# Editing an antibody against a DUF1844 protein

The starting design was an antibody Fv aimed at a DUF1844 domain-containing protein from a Candidatus Bathyarchaeota archaeon. Structures and binding changes alike came from a prediction model's assessment of each variant, and nothing was measured.

Target, possibly one domain of the protein: MSDPSGQPVELLQLDIEEILQFFISVTSTKSVLYLGANLTADQEPNKDLEKARISIDTTRMLVETLKPLISKEEAKQLNEVVSNLQLAYVKEAD

Starting design: VH: QVQLQQWGAGLLKPSETLSLTCGVYGESLRGSRWSWVRQPPGKRLEWIGEIYHNGRTNYHPSLKSRVTISLDMSKNQFSLNLTSVTAADTAVYFCARLIVRNFFTLDPWGQGTLVTVSS VL: DIQMTQSPSFVSASVGDRVTITCRASQGINIFLAWYQQKPGKAPKLVIYAVAILHSGVPSRFSGSGSGTEFTLTISSLQPEDFATYYCQHYSNYPSFGQGTKLEIK

Folding the sequences together gives this model.
């Protein structure tokens, strides 16, 4: 269903490295949500460790694909994002 | 870690061309979009346009006919030219980095340059 | 174009108060909503992105919420350094900003 009044980002107009960065943001955010966090105070938690693992693994693969296309400084930051998600997963899986 | 510093002339006569430069320090221009934003006195922030490290540009439709944003990769700088200025172009001009992974937000910003167009 | 309207235009508050600032969009903007803090004579600083994610280094007293057309920024216990003007920003094809809310010391 299209909603022209609430126009989403035009993904097909992005270059592949920006698409990868956007997907990394989406999957890392989903990872945090599946680990039991809330984005807003009025949202109900959606903890699901199986989906957390899938979204964290997806984030890691997207980061590995993006690394050759970005600076070393940015790659380091993204590796830290992945590492932090993996550590949070282990903590919640206890 | 990433810092933006900007410079350029702050006083113009009507019909002149506004020209500002932003230097990017601490990281290369690669991987982000580089933006210009302005704020007329007492008014809201207004996005002007952006440039990618590969030279592609997007401009606000209301300014597209007058604006040019350019890169100098060897100096790690980008610049703004706005032609045919009028008093309506008086504002503080900021350069800023747009980050796609932060859901299309601006961080960091340059220090700002007040540009006044005299009558 | 999507119009962003902030309320209130001004907040007068004391240190320690809980303050809530609202941003309303003329149509739905999904999660592409951010908040910036700007002090006089300075550039804006990013506070929150994606509705509720705190930017690096932002104190935990700041929080964001909302969906669809109505979004809020909350400061749970106001500190002296929080007195500033706050802007919401959405993104569809380019960044677009609200008119601002000035938070002043009472």
């Amino acid at each position: 269903m299209s909603d022209p009044s609430g126009q989403p980002v035009e993904l097909l107009q992005l270059d592949i490295e920006e698409i990868l960065q956007f997907f990394i943001s989406v999957t890392s955010t989903k990872s945090v949500l599946y680990l039991g966090a809330n984005l807003t105070a009025d949202q109900e938690p959606n903890k699901d460790l199986e989906k957390a693992r899938i979204s964290i693994d997806t984030t890691r693969m997207l980061v590995e694909t993006l690394k050759p296309l970005i600076s070393k400084e940015e790659a380091k930051q993204l590796n830290e994002v992945v590492s932090n998600l993996q550590l949070a997963y282990v903590k919640e899986a206890d | 870690q990433v810092q933006l510093q900007q410079w350029g002339a702050g006083l113009l006569k009507p019909s002149e061309t506004l020209s500002l430069t932003c230097g990017v320090y601490g990281e290369s221009l690669r991987g982000s979009r580089w933006s210009w934003v302005r704020q007329p006195p007492g008014k809201r922030l207004e996005w002007i346009g952006e440039i990618y490290h590969n030279g592609r540009t997007n401009y606000h439709p209301s300014l597209k006919s007058r604006v040019t944003i350019s890169l100098d990769m060897s100096k790690n700088q980008f610049s703004l030219n706005l032609t045919s200025v009028t008093a309506a172009d008086t504002a503080v001009y900021f350069c800023a980095r747009l980050i796609v992974r932060n859901f299309f937000t601006l961080d960091p910003w340059g220090q700002g340059t007040l540009v006044t167009v005299s009558s | 174009d999507i119009q962003m309207t902030q309320s209130p235009s001004f907040v007068s508050a004391s240190v320690g108060d809980r303050v809530t600032i609202t941003c309303r969009a003329s149509q739905g903007i999904n999660i592409f909503l951010a908040w910036y803090q700007q002090k006089p004579g300075k550039a804006p600083k990013l506070v929150i992105y994606a509705v509720a994610i705190l930017h690096s280094g932002v104190p935990s007293r700041f929080s964001g919420s909302g969906s669809g057309t109505e979004f809020t920024l909350t400061i749970s216990s106001l500190q002296p350094e929080d007195f500033a003007t706050y802007y919401c920003q959405h993104y569809s094809n380019y960044p677009s900003f609200g008119q601002g809310t000035k938070l002043e010391i009472k």

Numbering runs sequentially along each chain. Antibody residues are marked heavy or light, and unmarked residues belong to the target.

In CDR-H3, heavy V100, F103 and F104 gathered around F22 on a target helix, while heavy R101 formed a salt bridge with E74. Heavy R33 paired with E18, and the light chain touched V9, F22, L39 and T40. Each candidate was made from the incumbent, the best design so far, and compared with it.

## Candidate 1

With F to L at heavy position 103 and F to G at light position 32, predicted affinity fell. Heavy F103 had rested on F22, S25 and V26, and light F32, in CDR-L1, on V9 and F22. No reliable pose emerged, perhaps because both edits stripped aromatic surface from around F22.

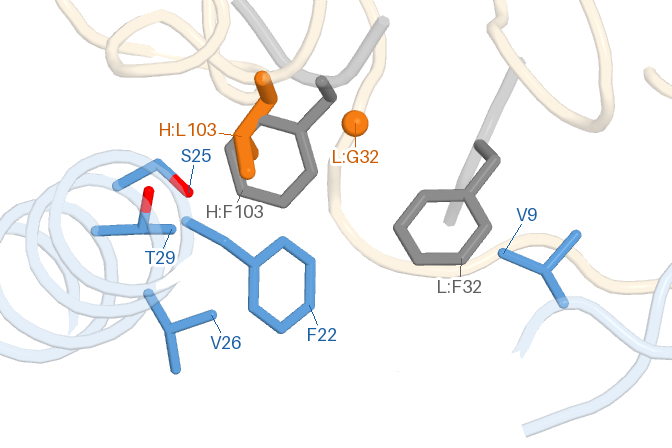
Heavy F103L and light F32G near F22, S25 and V26, with old side chains gray, new ones orange and target residues blue. Only one of the repeated predictions is pictured each time, with dashes for its possible hydrogen bonds; a bond that most other predictions lack is treated as absent in the text.

## Candidate 2

With E to R at heavy position 27, plus Q to S at light 27, F to D at light 32 and A to I at light 52, the modelled hold loosened. Heavy E27 had sat near the like-charged E73, light Q27 had grazed G6, and light A52 had met L39 and T40. The new pose was uncertain. Putting aspartate beside nonpolar V9 and F22 may have outweighed any relief of repulsion.

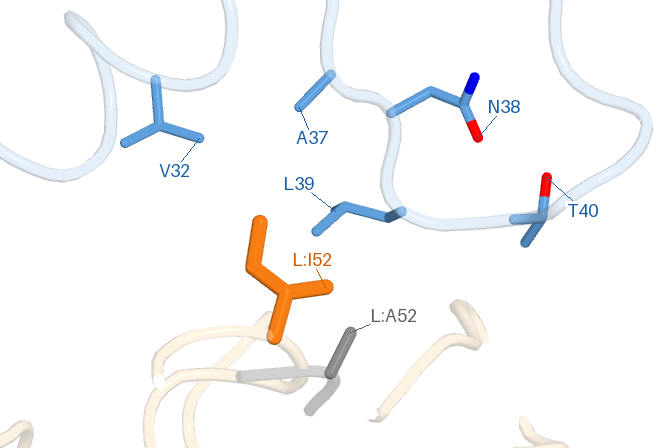
Light A52I near V32, L39 and T40.

## Candidate 3

The variant with R to S at heavy position 56 and Y to F at light position 91 was predicted to bind worse. Heavy R56 had only brushed Q13, and light Y91 had leaned on V9. These modest contacts did not explain the result, and the variant could not be placed confidently.

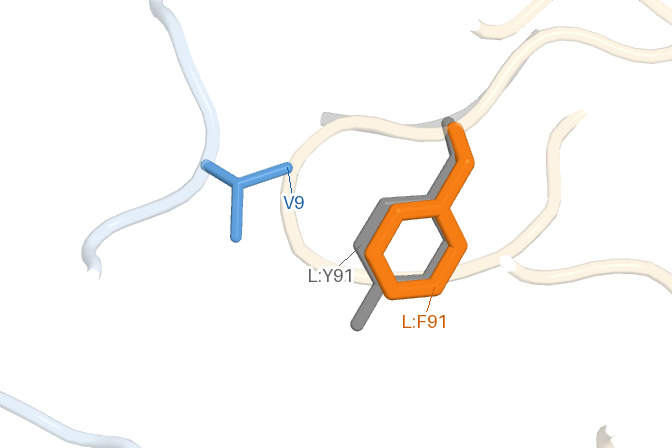
Light Y91F beside V9, laid onto the earlier design's pose.

## Candidate 4

After R to L at heavy position 30 and V to H at heavy 100, the complex was expected to form less readily. Leucine could not keep heavy R30's hydrogen bond to the L69 backbone, and histidine may have been too bulky or polar for valine's place against E18 and F22. No dependable pose was available to settle this.

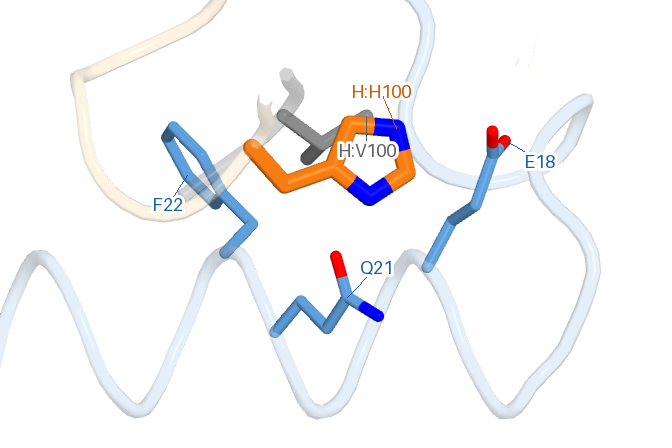
Heavy V100H near E18, Q21 and F22, laid onto the earlier design's pose.

## Candidate 5

With R to W at heavy position 101, predicted affinity rose sharply. Arginine had lain against Q21 and E74, salt-bridging the latter. Tryptophan kept both neighbours, hydrogen-bonded to E74 and reached Q77, L78 and V81. Its broad ring probably suited this partly nonpolar surface between helices while still offering a hydrogen-bond donor. The pose shifted, adding hydrogen bonds from heavy S32 to E74 and heavy N54 to D15. This became the incumbent.

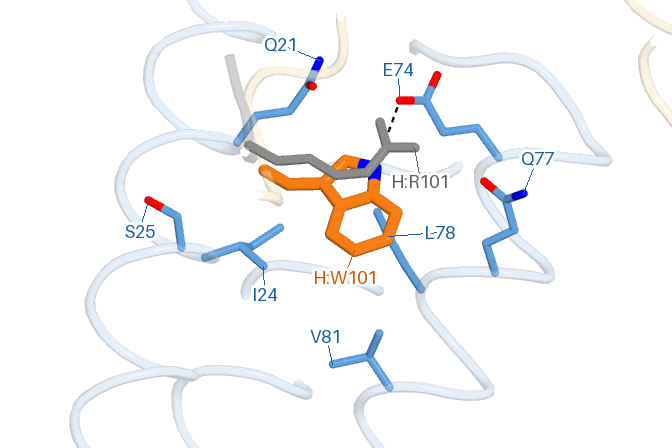
Heavy R101W among Q21, E74, Q77, L78 and V81.

## Candidate 6

With F to Y at heavy position 103, the modelled hold was essentially unchanged. Phenylalanine had packed against S25 and T29, whereas tyrosine hydrogen-bonded to T29 and the S25 backbone. Heavy W101 lost V81, possibly offsetting the gain. The edit was not kept.

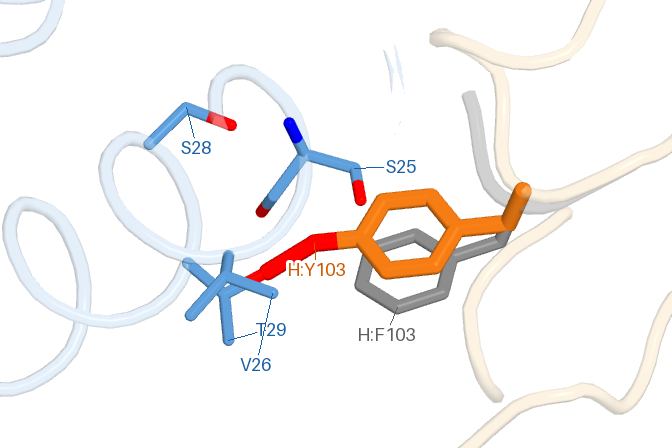
Heavy F103Y beside S25, V26 and T29.

## Candidate 7

The variant with Y to L at heavy position 52 and W to H at heavy 101 was judged a weaker binder in the model. In CDR-H2, heavy Y52 had covered D15, E17 and E18, but leucine merely skimmed E18. Histidine kept the E74 hydrogen bond yet missed Q77 and V81. The pose moved, and either smaller side chain could have been responsible.

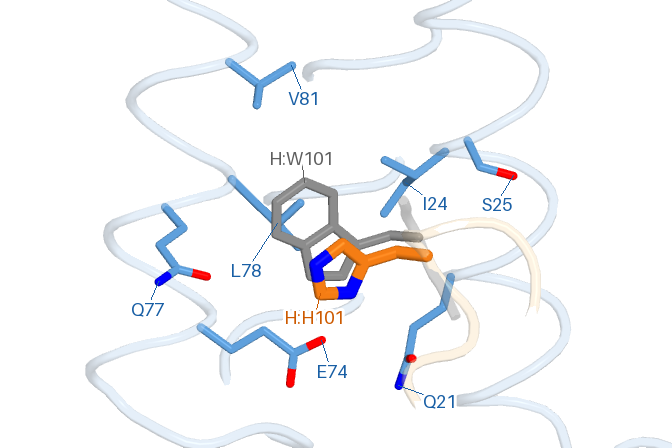
Heavy W101H among Q21, E74, Q77 and L78.

## Candidate 8

After N to S at heavy position 54, plus I to L at light 31, F to L at light 32 and V to A at light 51, the complex was expected to form far less readily. Heavy N54 had hydrogen-bonded to D15. Light I31 had grazed T29, L39 and T40, while light F32 met P4 and light V51 met L39. Without a credible new pose, the cause stayed unclear.

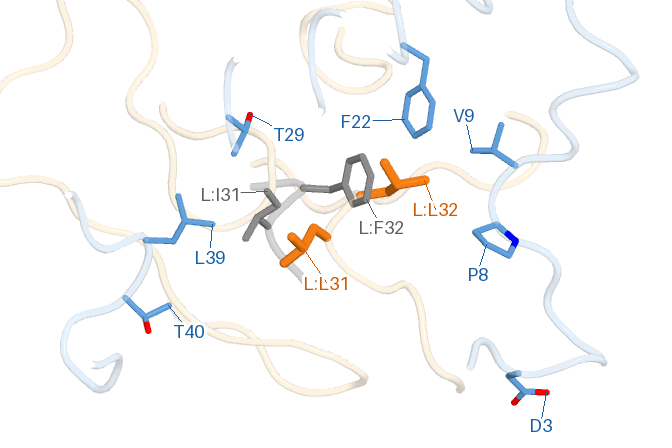
Light F32L and I31L near V9, F22, T29 and L39.

## Candidate 9

With R to M at heavy position 30 and R to L at heavy 33, predicted affinity dropped steeply. In CDR-H1, heavy R30 had hydrogen-bonded to the P68 backbone, and heavy R33 had salt-bridged E18. The pose became uncertain, plausibly because neither nonpolar replacement could supply such bonds.

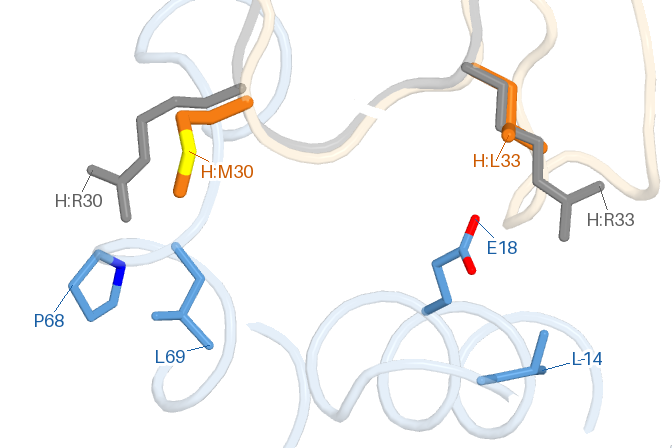
Heavy R30M and R33L near E18, P68 and L69, laid onto the earlier design's pose.

## Candidate 10

With V to T at light position 51, the modelled hold stayed about the same. Valine, in CDR-L2, had packed against L39, which the more polar threonine only brushed, suggesting that this contact mattered little. The incumbent stood.

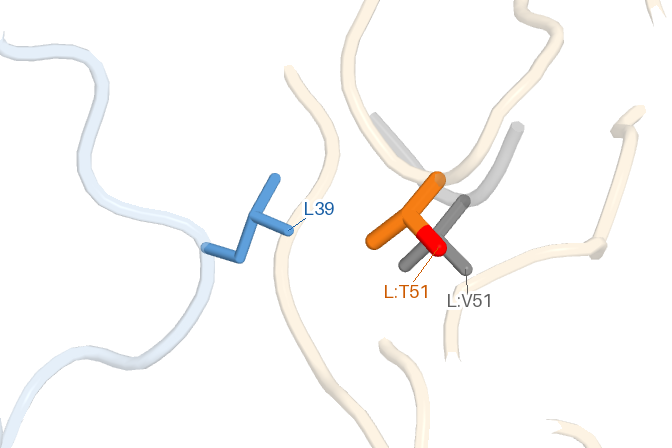
Light V51T beside L39.

## Candidate 11

The variant with W to F at heavy position 101 and F to N at heavy 103 had poorer predicted binding. Heavy F101 lost Q77, V81 and the E74 hydrogen bond, having no donor. Heavy N103 traded packing on S25 and T29 for a hydrogen bond to S25. The pose shifted, and both edits may have cost useful surface.

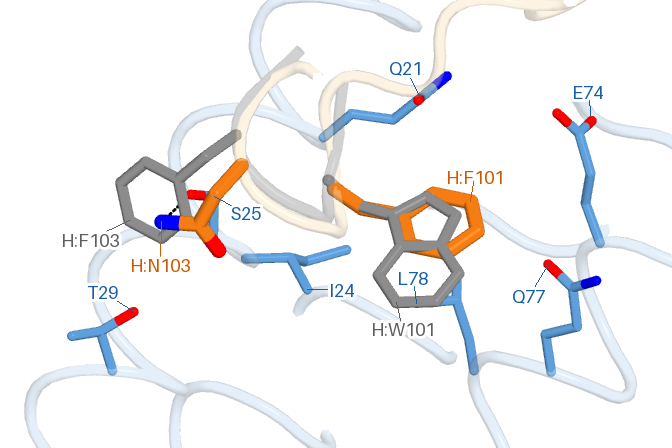
Heavy W101F and F103N near Q21, S25, T29, E74 and L78.

## Candidate 12

After S to G at heavy position 32 and I to V at heavy 99, the complex was expected to form less readily. Glycine gave up serine's hydrogen bond to E74, while heavy 99 stayed marginal. The pose moved, and heavy G31 lost its bond to Q21. A new salt bridge from heavy R97 to E74 apparently did not compensate.

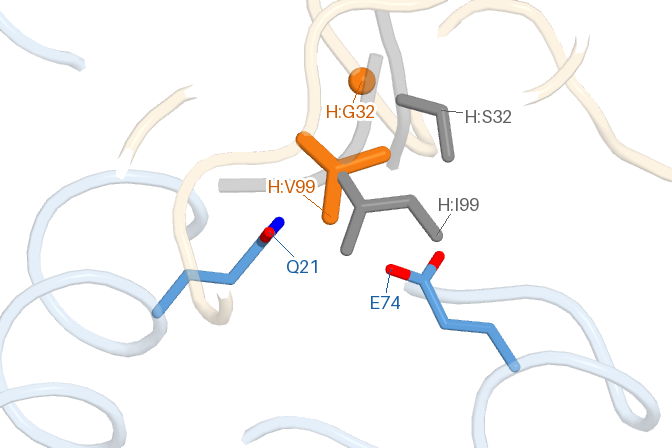
Heavy I99V and S32G near Q21 and E74.

## Candidate 13

With E to Q at heavy position 27 and R to P at heavy 30, predicted affinity rose. Glutamine lost a hydrogen bond to S71 but packed against E73 and E74 without glutamate's repulsion. Proline dropped the bond to P68 and lay lightly along L69 to S71. Charge relief or a stiffer loop could have helped, and the pair was carried forward together.

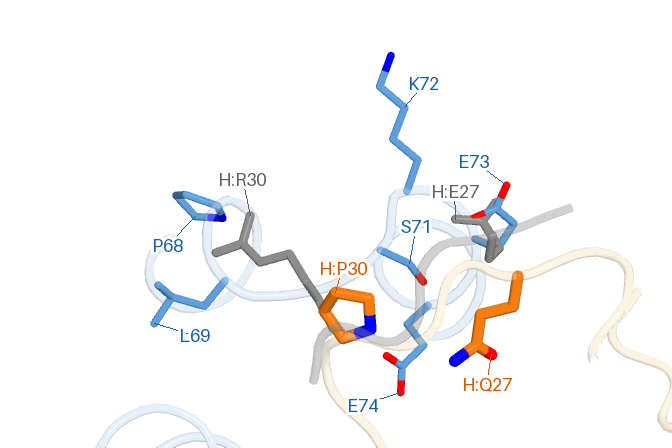
Heavy E27Q and R30P near L69, S71, E73 and E74.

## Candidate 14

With G to V at heavy position 31 and V to Y at heavy 100, the modelled hold loosened greatly. Heavy G31's backbone had hydrogen-bonded to Q21, and heavy V100 had nestled against E18, Q21 and F22. No convincing pose remained, perhaps because larger side chains crowded this close approach.

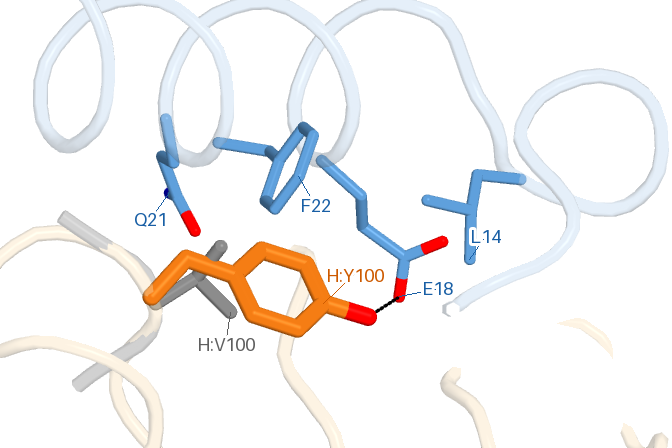
Heavy V100Y near E18, Q21 and F22.

## Candidate 15

The variant with P to R at heavy position 30, V to I at heavy 100, W to L at heavy 101 and F to L at heavy 103 was predicted to bind far worse. In a shifted pose, heavy R30 found no lasting partner, while heavy I100 kept valine's contacts. Heavy L101 lost Q77 and the E74 hydrogen bond, and heavy L103 lost V26 and T29. Removing the rings seemed the likeliest cause.

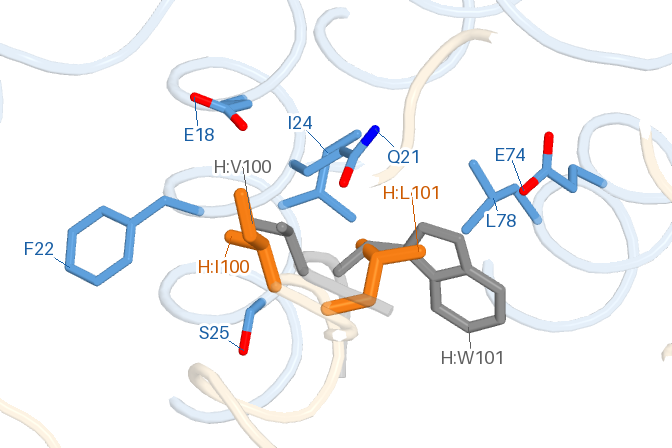
Heavy W101L and V100I near Q21, F22, E74 and L78.

## Candidate 16

After N to S at heavy position 54 and F to Y at heavy 103, the complex was expected to form more readily. Neither residue at heavy 54 held a steady contact. Tyrosine again hydrogen-bonded to T29 and the S25 backbone, but it had been neutral alone in candidate 6, so the gain may have depended on the serine or the remodelled CDR-H1. Both edits were kept.

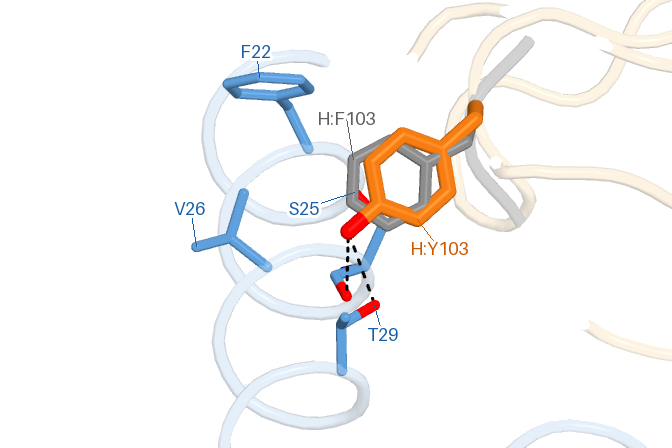
Heavy F103Y near F22, S25, V26 and T29.

## Candidate 17

With Y to R at heavy position 52, predicted affinity stayed put. Arginine retained tyrosine's packing on E18 and added salt bridges to D15 and E18. The cost of pulling water from these charges may have cancelled the benefit. The incumbent remained.

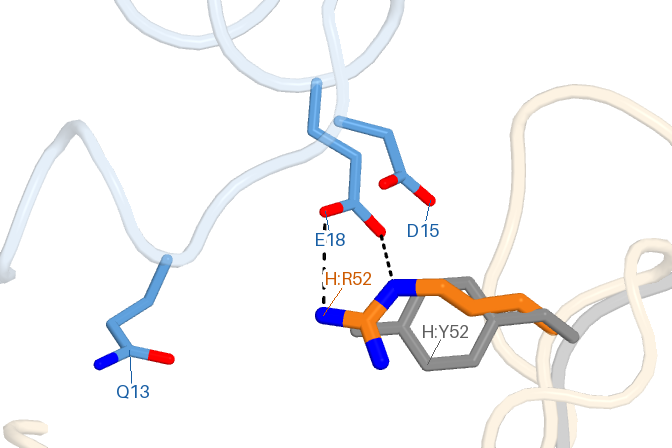
Heavy Y52R near Q13, D15 and E18.

## Candidate 18

With Y to R at heavy position 52, N to L at heavy 102, F to L at light 32 and V to A at light 51, the modelled hold tightened. Heavy R52 again bridged D15 and E18, and heavy 102 stayed off the target. Light L32 lost V9 and only grazed F22, while light A51 let go of L39. Heavy W101 gained a backbone hydrogen bond to Q21, and heavy Y103 reached V26. Since arginine alone had been neutral, the trimmed light chain perhaps let CDR-H3 settle better. All the edits were kept.

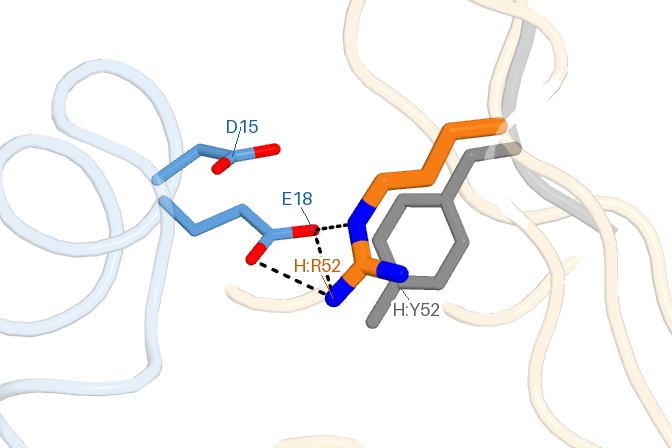
Heavy Y52R beside D15 and E18.

## What this target wants

Candidate 18 was the best overall, with a confidently modelled interface and far better predicted binding than the start. It carried the edits of candidates 5, 13, 16 and 18.

Final design: VH: QVQLQQWGAGLLKPSETLSLTCGVYGQSLPGSRWSWVRQPPGKRLEWIGEIRHSGRTNYHPSLKSRVTISLDMSKNQFSLNLTSVTAADTAVYFCARLIVWLYFTLDPWGQGTLVTVSS VL: DIQMTQSPSFVSASVGDRVTITCRASQGINILLAWYQQKPGKAPKLVIYAAAILHSGVPSRFSGSGSGTEFTLTISSLQPEDFATYYCQHYSNYPSFGQGTKLEIK

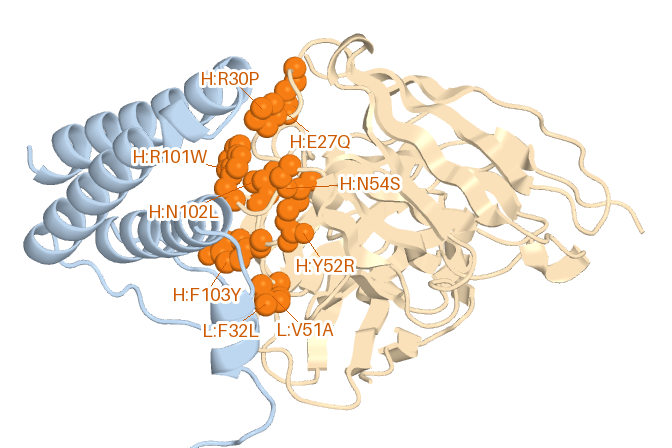
The final complex, with the target pale blue, the binder pale orange and side chains that differ from the start as orange spheres.

The predictions favored an interface carried by the heavy chain. The clearest preference was tryptophan at heavy 101, spanning Q21, Q77 and L78 and hydrogen-bonding to E74. It was the only edit to win alone. Around F22, the best design used compact valine at heavy 100, phenylalanine at heavy 104, and tyrosine at heavy 103 reaching S25 and T29.

At the acidic edges, the predictions favored keeping heavy R33 against E18 and heavy S32 against E74, and pairing neutral heavy Q27 with heavy P30. Heavy R52 complemented D15 and E18 but brought no gain by itself. Light 32 and 51 could be trimmed in the final setting, though the same edits had appeared in a much poorer combination.

The changes to avoid were smaller replacements for heavy W101, loss of the ring at heavy 103, bulk at heavy 31 or 100, and removal of the charge at heavy 33. Each was tested only alongside other edits, so these warnings remain inferences.